The target, a DUF433 domain-containing protein, had the sequence: MQKIVSDPKIMMGKPVISGTRITVELILEKLAAGETPEQMLEAHPRLTDEGIKAALAFAAQALRYDVVYPTIEKAS

The starting binder, an antibody Fv, had the sequence: VH: QVQLVQSGAEVKKPGASVKVSCKAFGYTFTDYDMHWVRQAPGQGLEWVGWIMTDFGYSNYAQKFQGRVTMTRDTSISTAYMELSRLRSDDTAVYYCARSLADDDVGFALDYWGQGTMVTVSS VL: DIQMTQSPSSVSASVGDRVTIACRASQSISKYLNWYQQRPGKAPQLLIYAASKLQSGVPSRFSGSGSGTDFTLTINSLQPEDFATYYCQQAYGQTSTFGGGTKLEIK

Predicted structure:
């Protein structure tokens, strides 16, 4: 079962999916660009659906502990 | 020229361990991951496991979980496979073989070592 | 682990024949299937990767096809040096598995 791991020797310590060199960042970028989970699994043979879900869960948890100010739209 | 050179033949008794080495020549060692594949006499190929040569992460076929350890020493471009609690059905030729260190490419094993015969007998 | 079923286990053929060898995966492996040739007493050699891509230096009489679960290796116009054992390999997921092999013998 794939998990998110961080090792100083792997991708400069960036969070990656266990058993790969695929970063959580890359997963998020691909999803934001409109790539489907199915397309990602076809292109990345060691990636699993559980790995994509783990990356999303990790990102959600990271947002809980950080302050991020998205572009604020005026309430109207 | 790409070349994978393995350590010499081993004769072991049941219950012992064996450690086979695979030294890489002719390429940047950490650009490729290393796999171990074995073949019992007269039998087919059996994938044992692999190791990321740059980071040391490894994974093994379920059959070998708990008995095999794969390591490497990047300073001498050498990969190792250690198999413990040997039994007679571990008698085989053990090959190292490399694949590109790229998550977008499957495990295509483009260069193979010469093989190391490991014989387990009482 | 994904199981690979290779058929036939052996085939007899003559120089000049066309031979096909099949490989079936227990679940979809997309295009991530490789083929190897092994001559007696030698290490295996990669023939085809990603189901259909010819490895450098491999003669064009070898071709591969398939995706998902069903794959074939085709050898057109067999040559004397083609009598060997052939293995498929799934290369999808966290581990890898070889098929049981197909021995190609001279008739």
């Amino acid at each position: 079962m794939q998990k998110i791991v961080s090792d100083p020797k792997i991708m400069m310590g960036k969070p990656v999916i266990s058993g790969t060199r695929i970063t959580v960042e890359l997963i998020l970028e691909k999803l934001a660009a409109g790539e489907t989970p199915e397309q990602m699994l076809e292109a990345h043979p060691r990636l699993t659906d559980e790995g994509i879900k783990a990356a999303l869960a990790f990102a959600a948890q990271a947002l809980r502990y950080d302050v991020v100010y998205p572009t604020i739209e005026k309430a109207s | 020229q790409v070349q994978l050179v393995q350590s010499g033949a081993e004769v072991k008794k049941p219950g012992a361990s064996v450690k086979v080495s695979c030294k890489a020549f002719g390429y940047t060692f950490t650009d490729y991951d290393m796999h171990w594949v074995r073949q019992a006499p007269g039998q087919g190929l059996e994938w044992v496991g692999w190791i990321m040569t740059d980071f040391g992460y490894s994974n093994y076929a379920q059959k070998f979980q708990g008995r095999v350890t794969m390591t490497r020493d990047t300073s001498i471009s050498t990969a190792y496979m250690e198999l413990s609690r040997l039994r007679s059905d571990d008698t085989a030729v053990y090959y190292c073989a490399r694949s590109l260190a790229d998550d977008d490419v499957g495990f295509a094993l483009d260069y193979w070592g010469q093989g190391t015969m490991v014989t387990v007998s009482s | 682990d994904i199981q690979m079923t290779q058929s036939p286990s052996s085939v007899s053929a003559s120089v000049g024949d066309r031979v096909t060898i099949a490989c079936r995966a227990s679940q979809s492996i997309s295009k991530y299937l490789n083929w190897y040739q092994q001559r007696p007493g030698k290490a295996p050699q990669l023939l085809i990767y990603a189901a259909s891509k010819l490895q450098s230096g491999v003669p064009s009489r070898f071709s591969g096809s398939g995706s998902g679960t069903d794959f074939t290796l085709t050898i057109n116009s067999l040559q004397p040096e083609d009598f060997a054992t052939y293995y498929c390999q799934q290369a999808y997921g966290q581990t890898s598995t070889f098929g049981g092999g197909t021995k190609l013998e001279i008739k």

The site comprised loop residues Q2, D7, K9, I10, S18 to I22 and H44 to R46, with the helical residues L41 to A43. Initially, VH met the stretch around R21, VL lay against L41, E42 and P45, and both reached R46. Binder residues are marked VH or VL, unmarked residues belong to the target, and numbering is sequential along each chain. All structures and all effects on binding were computed rather than measured.

For VH M52D/F55Y/D102I, predicted binding suffered greatly against the starting design. In CDR-H2, VH M52 had rested on T20 and R21, and VH F55 on I10 and R21, while VH D102 in CDR-H3 only grazed the target. Burying a carboxylate in place of methionine may have been costly, but the variant yielded no reliable pose.

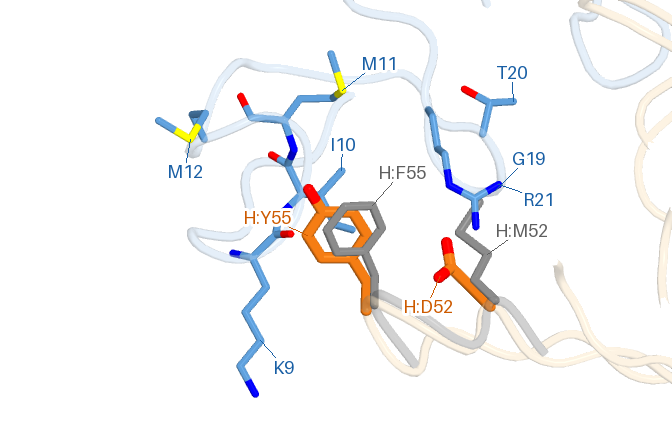
VH M52D/F55Y on the earlier design's pose near I10, T20 and R21, with old side chains gray, new ones orange and target residues blue. In every panel, a dashed line is a polar contact in that particular model; the text counts only contacts that most of the models share.

With VH F55R/Y57D, the binder was expected to bind less tightly. Two CDR-H2 rings, one against I10 and R21 and the other against G19, gave way to charges. The complex could not be modelled confidently, so lost packing and repulsion from R21 remained conjectures.

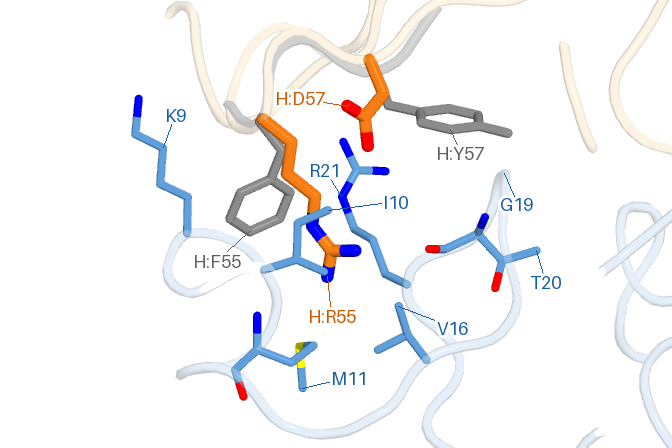
VH F55R/Y57D on the earlier pose, beside I10, G19 and R21.

In our computational screen, VH D54E with VL Y92R/G93S was predicted to weaken binding. VH D54 had formed a salt bridge with R21. In CDR-L3, VL Y92 had covered P45 and hydrogen-bonded to the L41 backbone, while VL G93 bonded to P45 backbone to backbone. No dependable structure showed which interaction suffered.

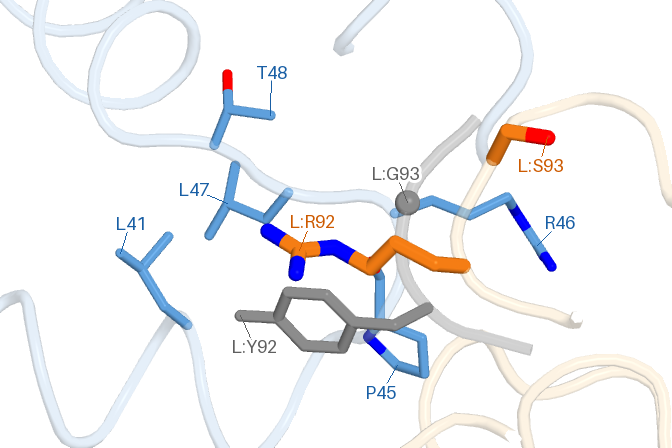
VL Y92R/G93S near L41, P45 and R46.

In the case of VH W50E/F107L, modelled binding suffered. Both aromatic residues, from CDR-H2 and CDR-H3 respectively, had lain against R46. Such rings suit an arginine's flat, charged head, and their removal plausibly left it unsupported, although the variant's placement was uncertain.

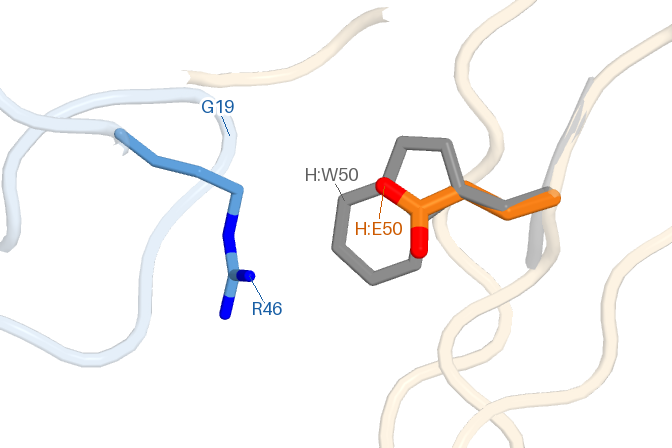
VH W50E on the earlier pose, with G19 and R46.

With VH A101G/D104R, tighter binding was expected, and this variant became the incumbent. In CDR-H3, VH A101 had scarcely reached R21, whereas the glycine backbone hydrogen-bonded to it. VH R104 packed against H44, replacing the aspartate's hydrogen bond. Glycine's flexibility may have helped, but neither mutation was tested alone.

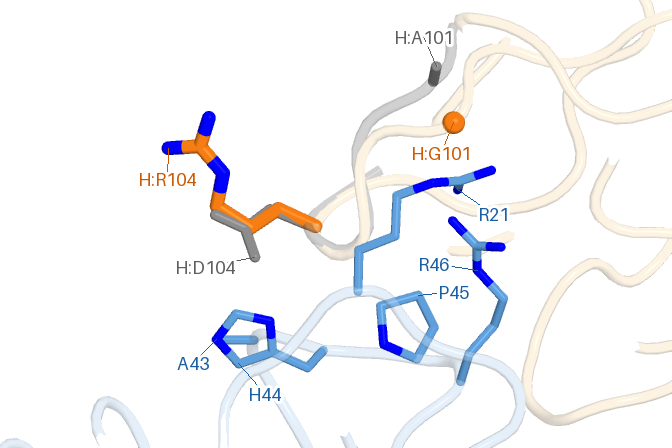
VH A101G/D104R with R21, A43 and H44.

Our screen predicted that VH D33E/V105Q would weaken binding sharply. In the incumbent, VH D33 of CDR-H1 formed salt bridges with both R21 and R46, while VH V105 brushed P45 and R46. No credible pose emerged, but glutamate's extra length may have displaced a well-positioned charge.

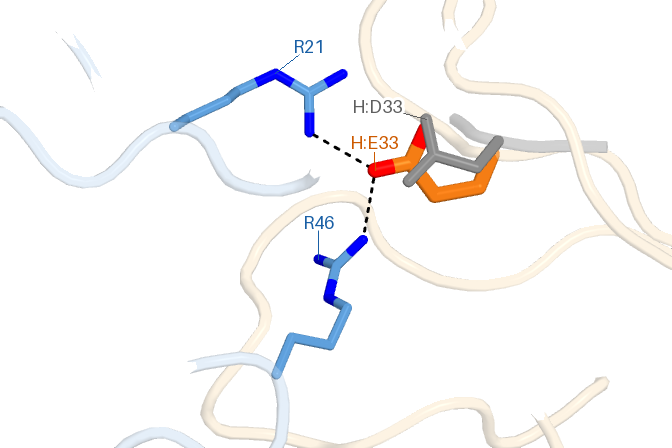
VH D33E with R21 and R46.

For VH D54E with VL Q94R, computed binding fell steeply. VH D54 had paired with R21, and VL Q94 had hydrogen-bonded to the R46 backbone. The new contacts were unresolved; a longer acid might have fitted poorly, or the added arginine might have repelled R46.

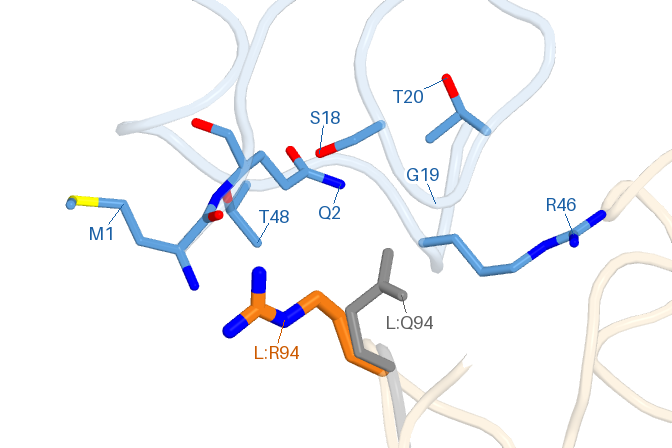
VL Q94R on the earlier pose, near Q2, G19 and R46.

With VL I29V/Y92K, the binder was expected to bind more tightly, and both mutations were carried forward. VL position 29, in CDR-L1, made no stable target contact with either side chain. VL K92 lost the tyrosine's hydrogen bond and only skimmed L41 and P45. However, VL Q94 gained a hydrogen bond to the S18 backbone and packing against G19 and R46, suggesting that CDR-L3 had resettled favorably.

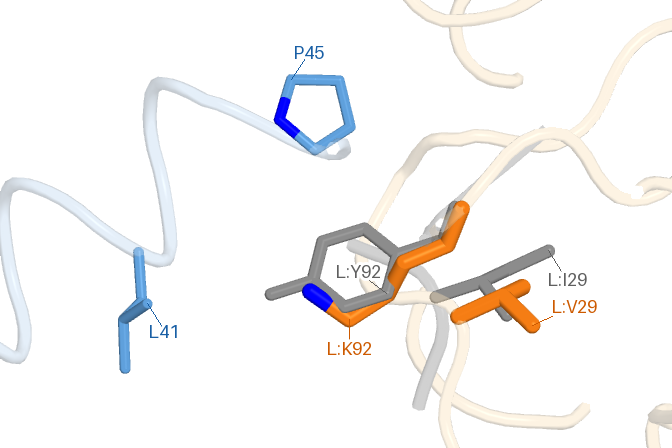
VL I29V/Y92K, shown with L41 and P45.

In the screen, VH M52E with VL Q94A was predicted to weaken binding severely. VH M52 had spanned G19, T20 and R21, and alanine could not reproduce the glutamine's bond to S18. An acid at VH position 52 again accompanied a large loss, but without a trustworthy pose either mutation could have been responsible.

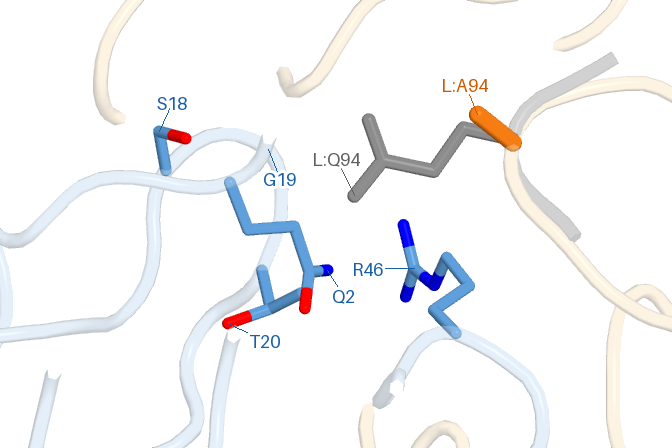
VL Q94A near S18, G19 and R46.

For VH R104T with VL K92M, predicted binding suffered heavily. Threonine grazed A43, H44 and P45 just as arginine had, and methionine kept a faint touch on P45 while losing that on L41. These contacts did not explain the loss, though both mutations removed a positive charge.

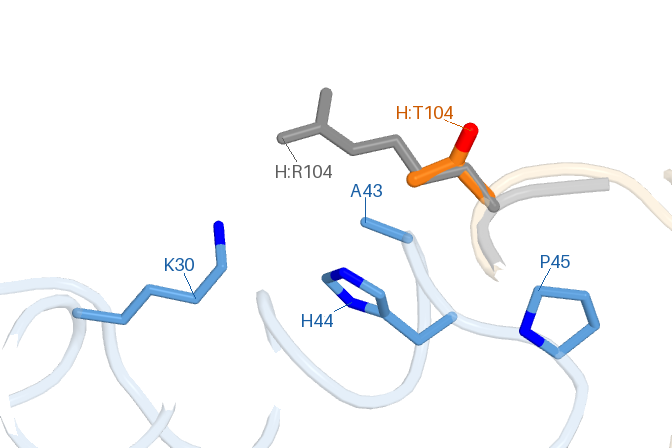
VH R104T beside A43, H44 and P45.

With VH F55A/L100I/G101A, the binder was expected to bind more tightly, making this the new incumbent. VH F55 had contacted D7, I10, V16 and R21; alanine retained only I10. VH position 100 still made no lasting contact, and restoring VH A101 surrendered the backbone bond to R21. Elsewhere, VH D54 gained packing on I10, the VH V105 backbone bonded to R46, and framework residue VH R72 approached the like-charged K9. VH D33 lost its bridge to R46, and VL Q94 its packing on G19 and R46. The smaller side chain may have allowed the interface to reseat, although no mutation's contribution was isolated.

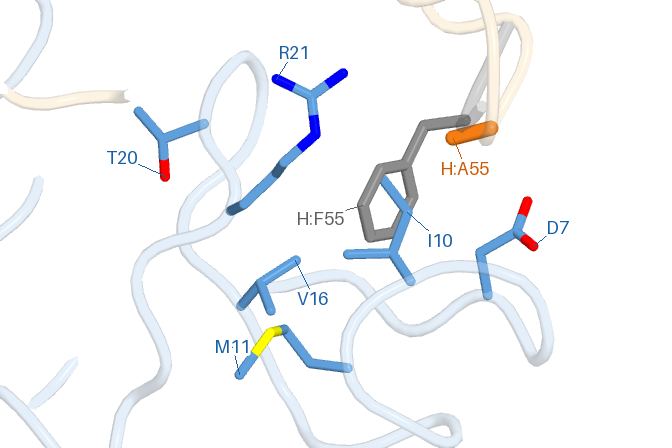
VH F55A with D7, I10, V16 and R21.

Our screen predicted that VH G106Y/F107E with VL Q94H would greatly weaken binding. VH G106 had lightly touched P45 and R46, VH F107 had supported R46, and VL Q94 had come to rest on Q2. No reliable pose resulted, leaving crowding by tyrosine and loss of the phenylalanine ring as possible causes.

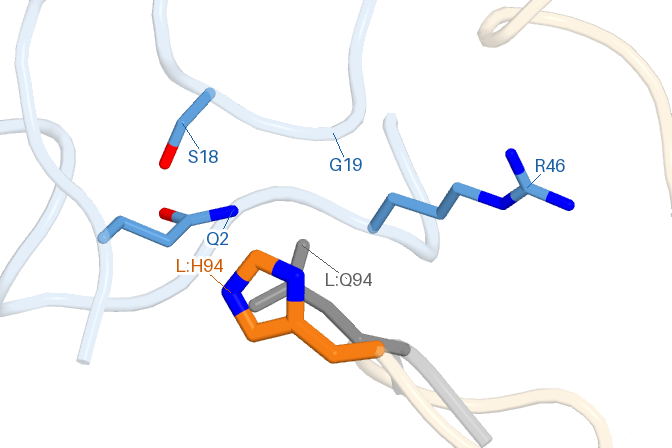
VL Q94H near Q2, S18 and R46.

As for VH D33S/R104T with VL Y32W, modelled binding deteriorated markedly. Serine lost the salt bridge to R21, while threonine remained peripheral. In CDR-L1, tryptophan still covered P45 but lost the tyrosine's hydrogen bond to the E42 backbone, and VL K92 lost the packing on P45 it had in the incumbent. The missing polar bonds offered a likely explanation.

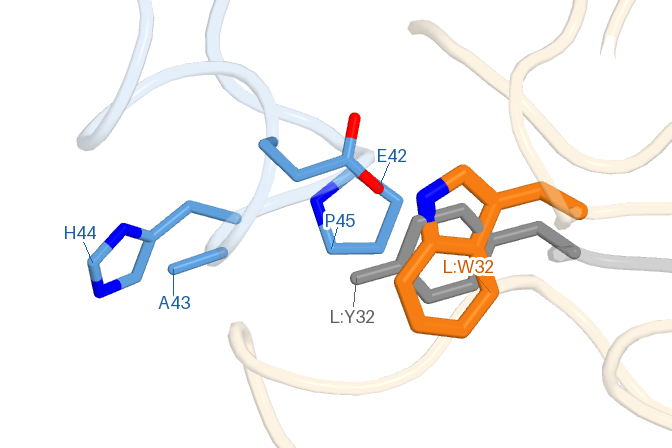
VL Y32W beside E42 and P45.

With VH D33R/D102R/R104F, the binder was expected to bind far less tightly. VH D33 had paired with R21, the VH D102 backbone had bonded to R46, and VH R104 had skirted A43 to P45. Placing arginines opposite arginines probably caused repulsion, although the geometry remained undetermined.

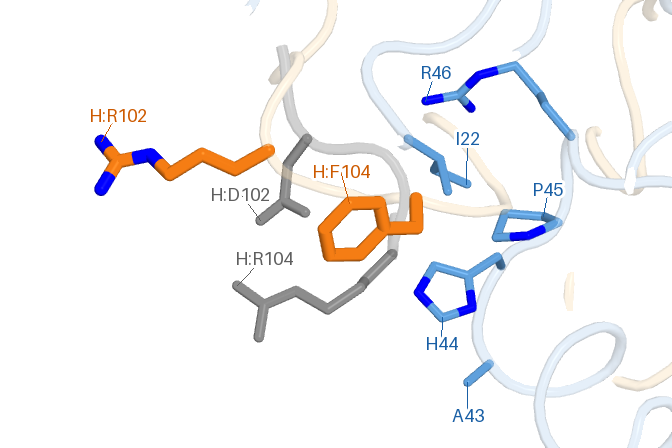
VH D102R/R104F on the earlier pose, near H44, P45 and R46.

In our computational screen, VH Y57F/R104G was predicted to weaken binding. Phenylalanine preserved the packing on S18 and G19, glycine stayed marginal to A43 through P45, and VL Q94 even gained packing on G19 and a hydrogen bond to its backbone. The contacts therefore did not account for the decline.

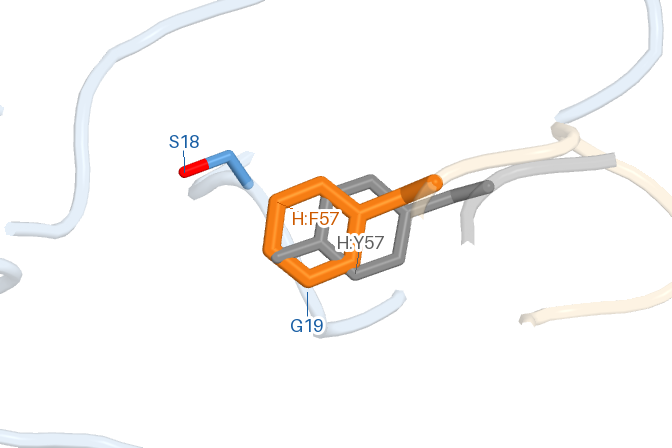
VH Y57F against S18 and G19.

The best design overall carried VH F55A/L100I/D104R and VL I29V/Y92K. It was predicted to bind far better than the start, with moderate confidence in its modelled interface, and had the sequence: VH: QVQLVQSGAEVKKPGASVKVSCKAFGYTFTDYDMHWVRQAPGQGLEWVGWIMTDAGYSNYAQKFQGRVTMTRDTSISTAYMELSRLRSDDTAVYYCARSIADDRVGFALDYWGQGTMVTVSS VL: DIQMTQSPSSVSASVGDRVTIACRASQSVSKYLNWYQQRPGKAPQLLIYAASKLQSGVPSRFSGSGSGTDFTLTINSLQPEDFATYYCQQAKGQTSTFGGGTKLEIK

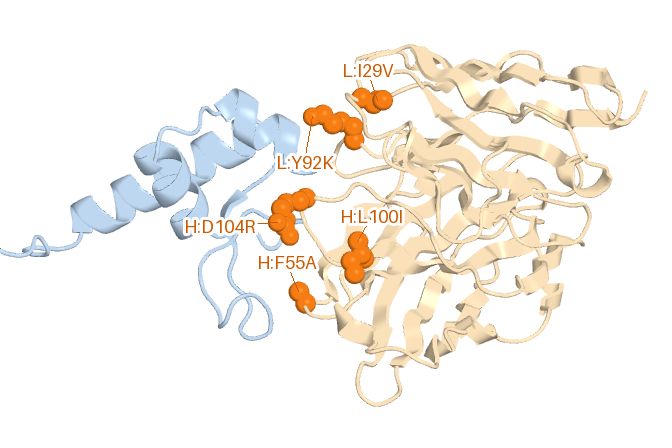
The final complex, with the target pale blue, the binder pale orange and side chains that differ from the start as orange spheres.

Taken together, the predictions favored a binder organized around the target's R21 and R46. R21 was served by the short acids VH D33 and VH D54, with packing from VH M52 and from VH D103, which also bonded to its backbone. R46 was met by the aromatic VH W50 and VH F107 and by the CDR-H3 backbone. VH Y57 covered S18 and G19, while VL S30, VL Y32 and VL G93 supplied hydrogen bonds to E42 or P45. The favored combinations also included alanine at VH position 55, arginine at VH position 104 and lysine at VL position 92, despite their modest contacts. Disfavored variants lengthened, removed or reversed the acids facing R21, put acids in place of packing residues, or replaced VH R104 or VL Q94. Because mutations always came in groups, these preferences remained inferences about individual positions.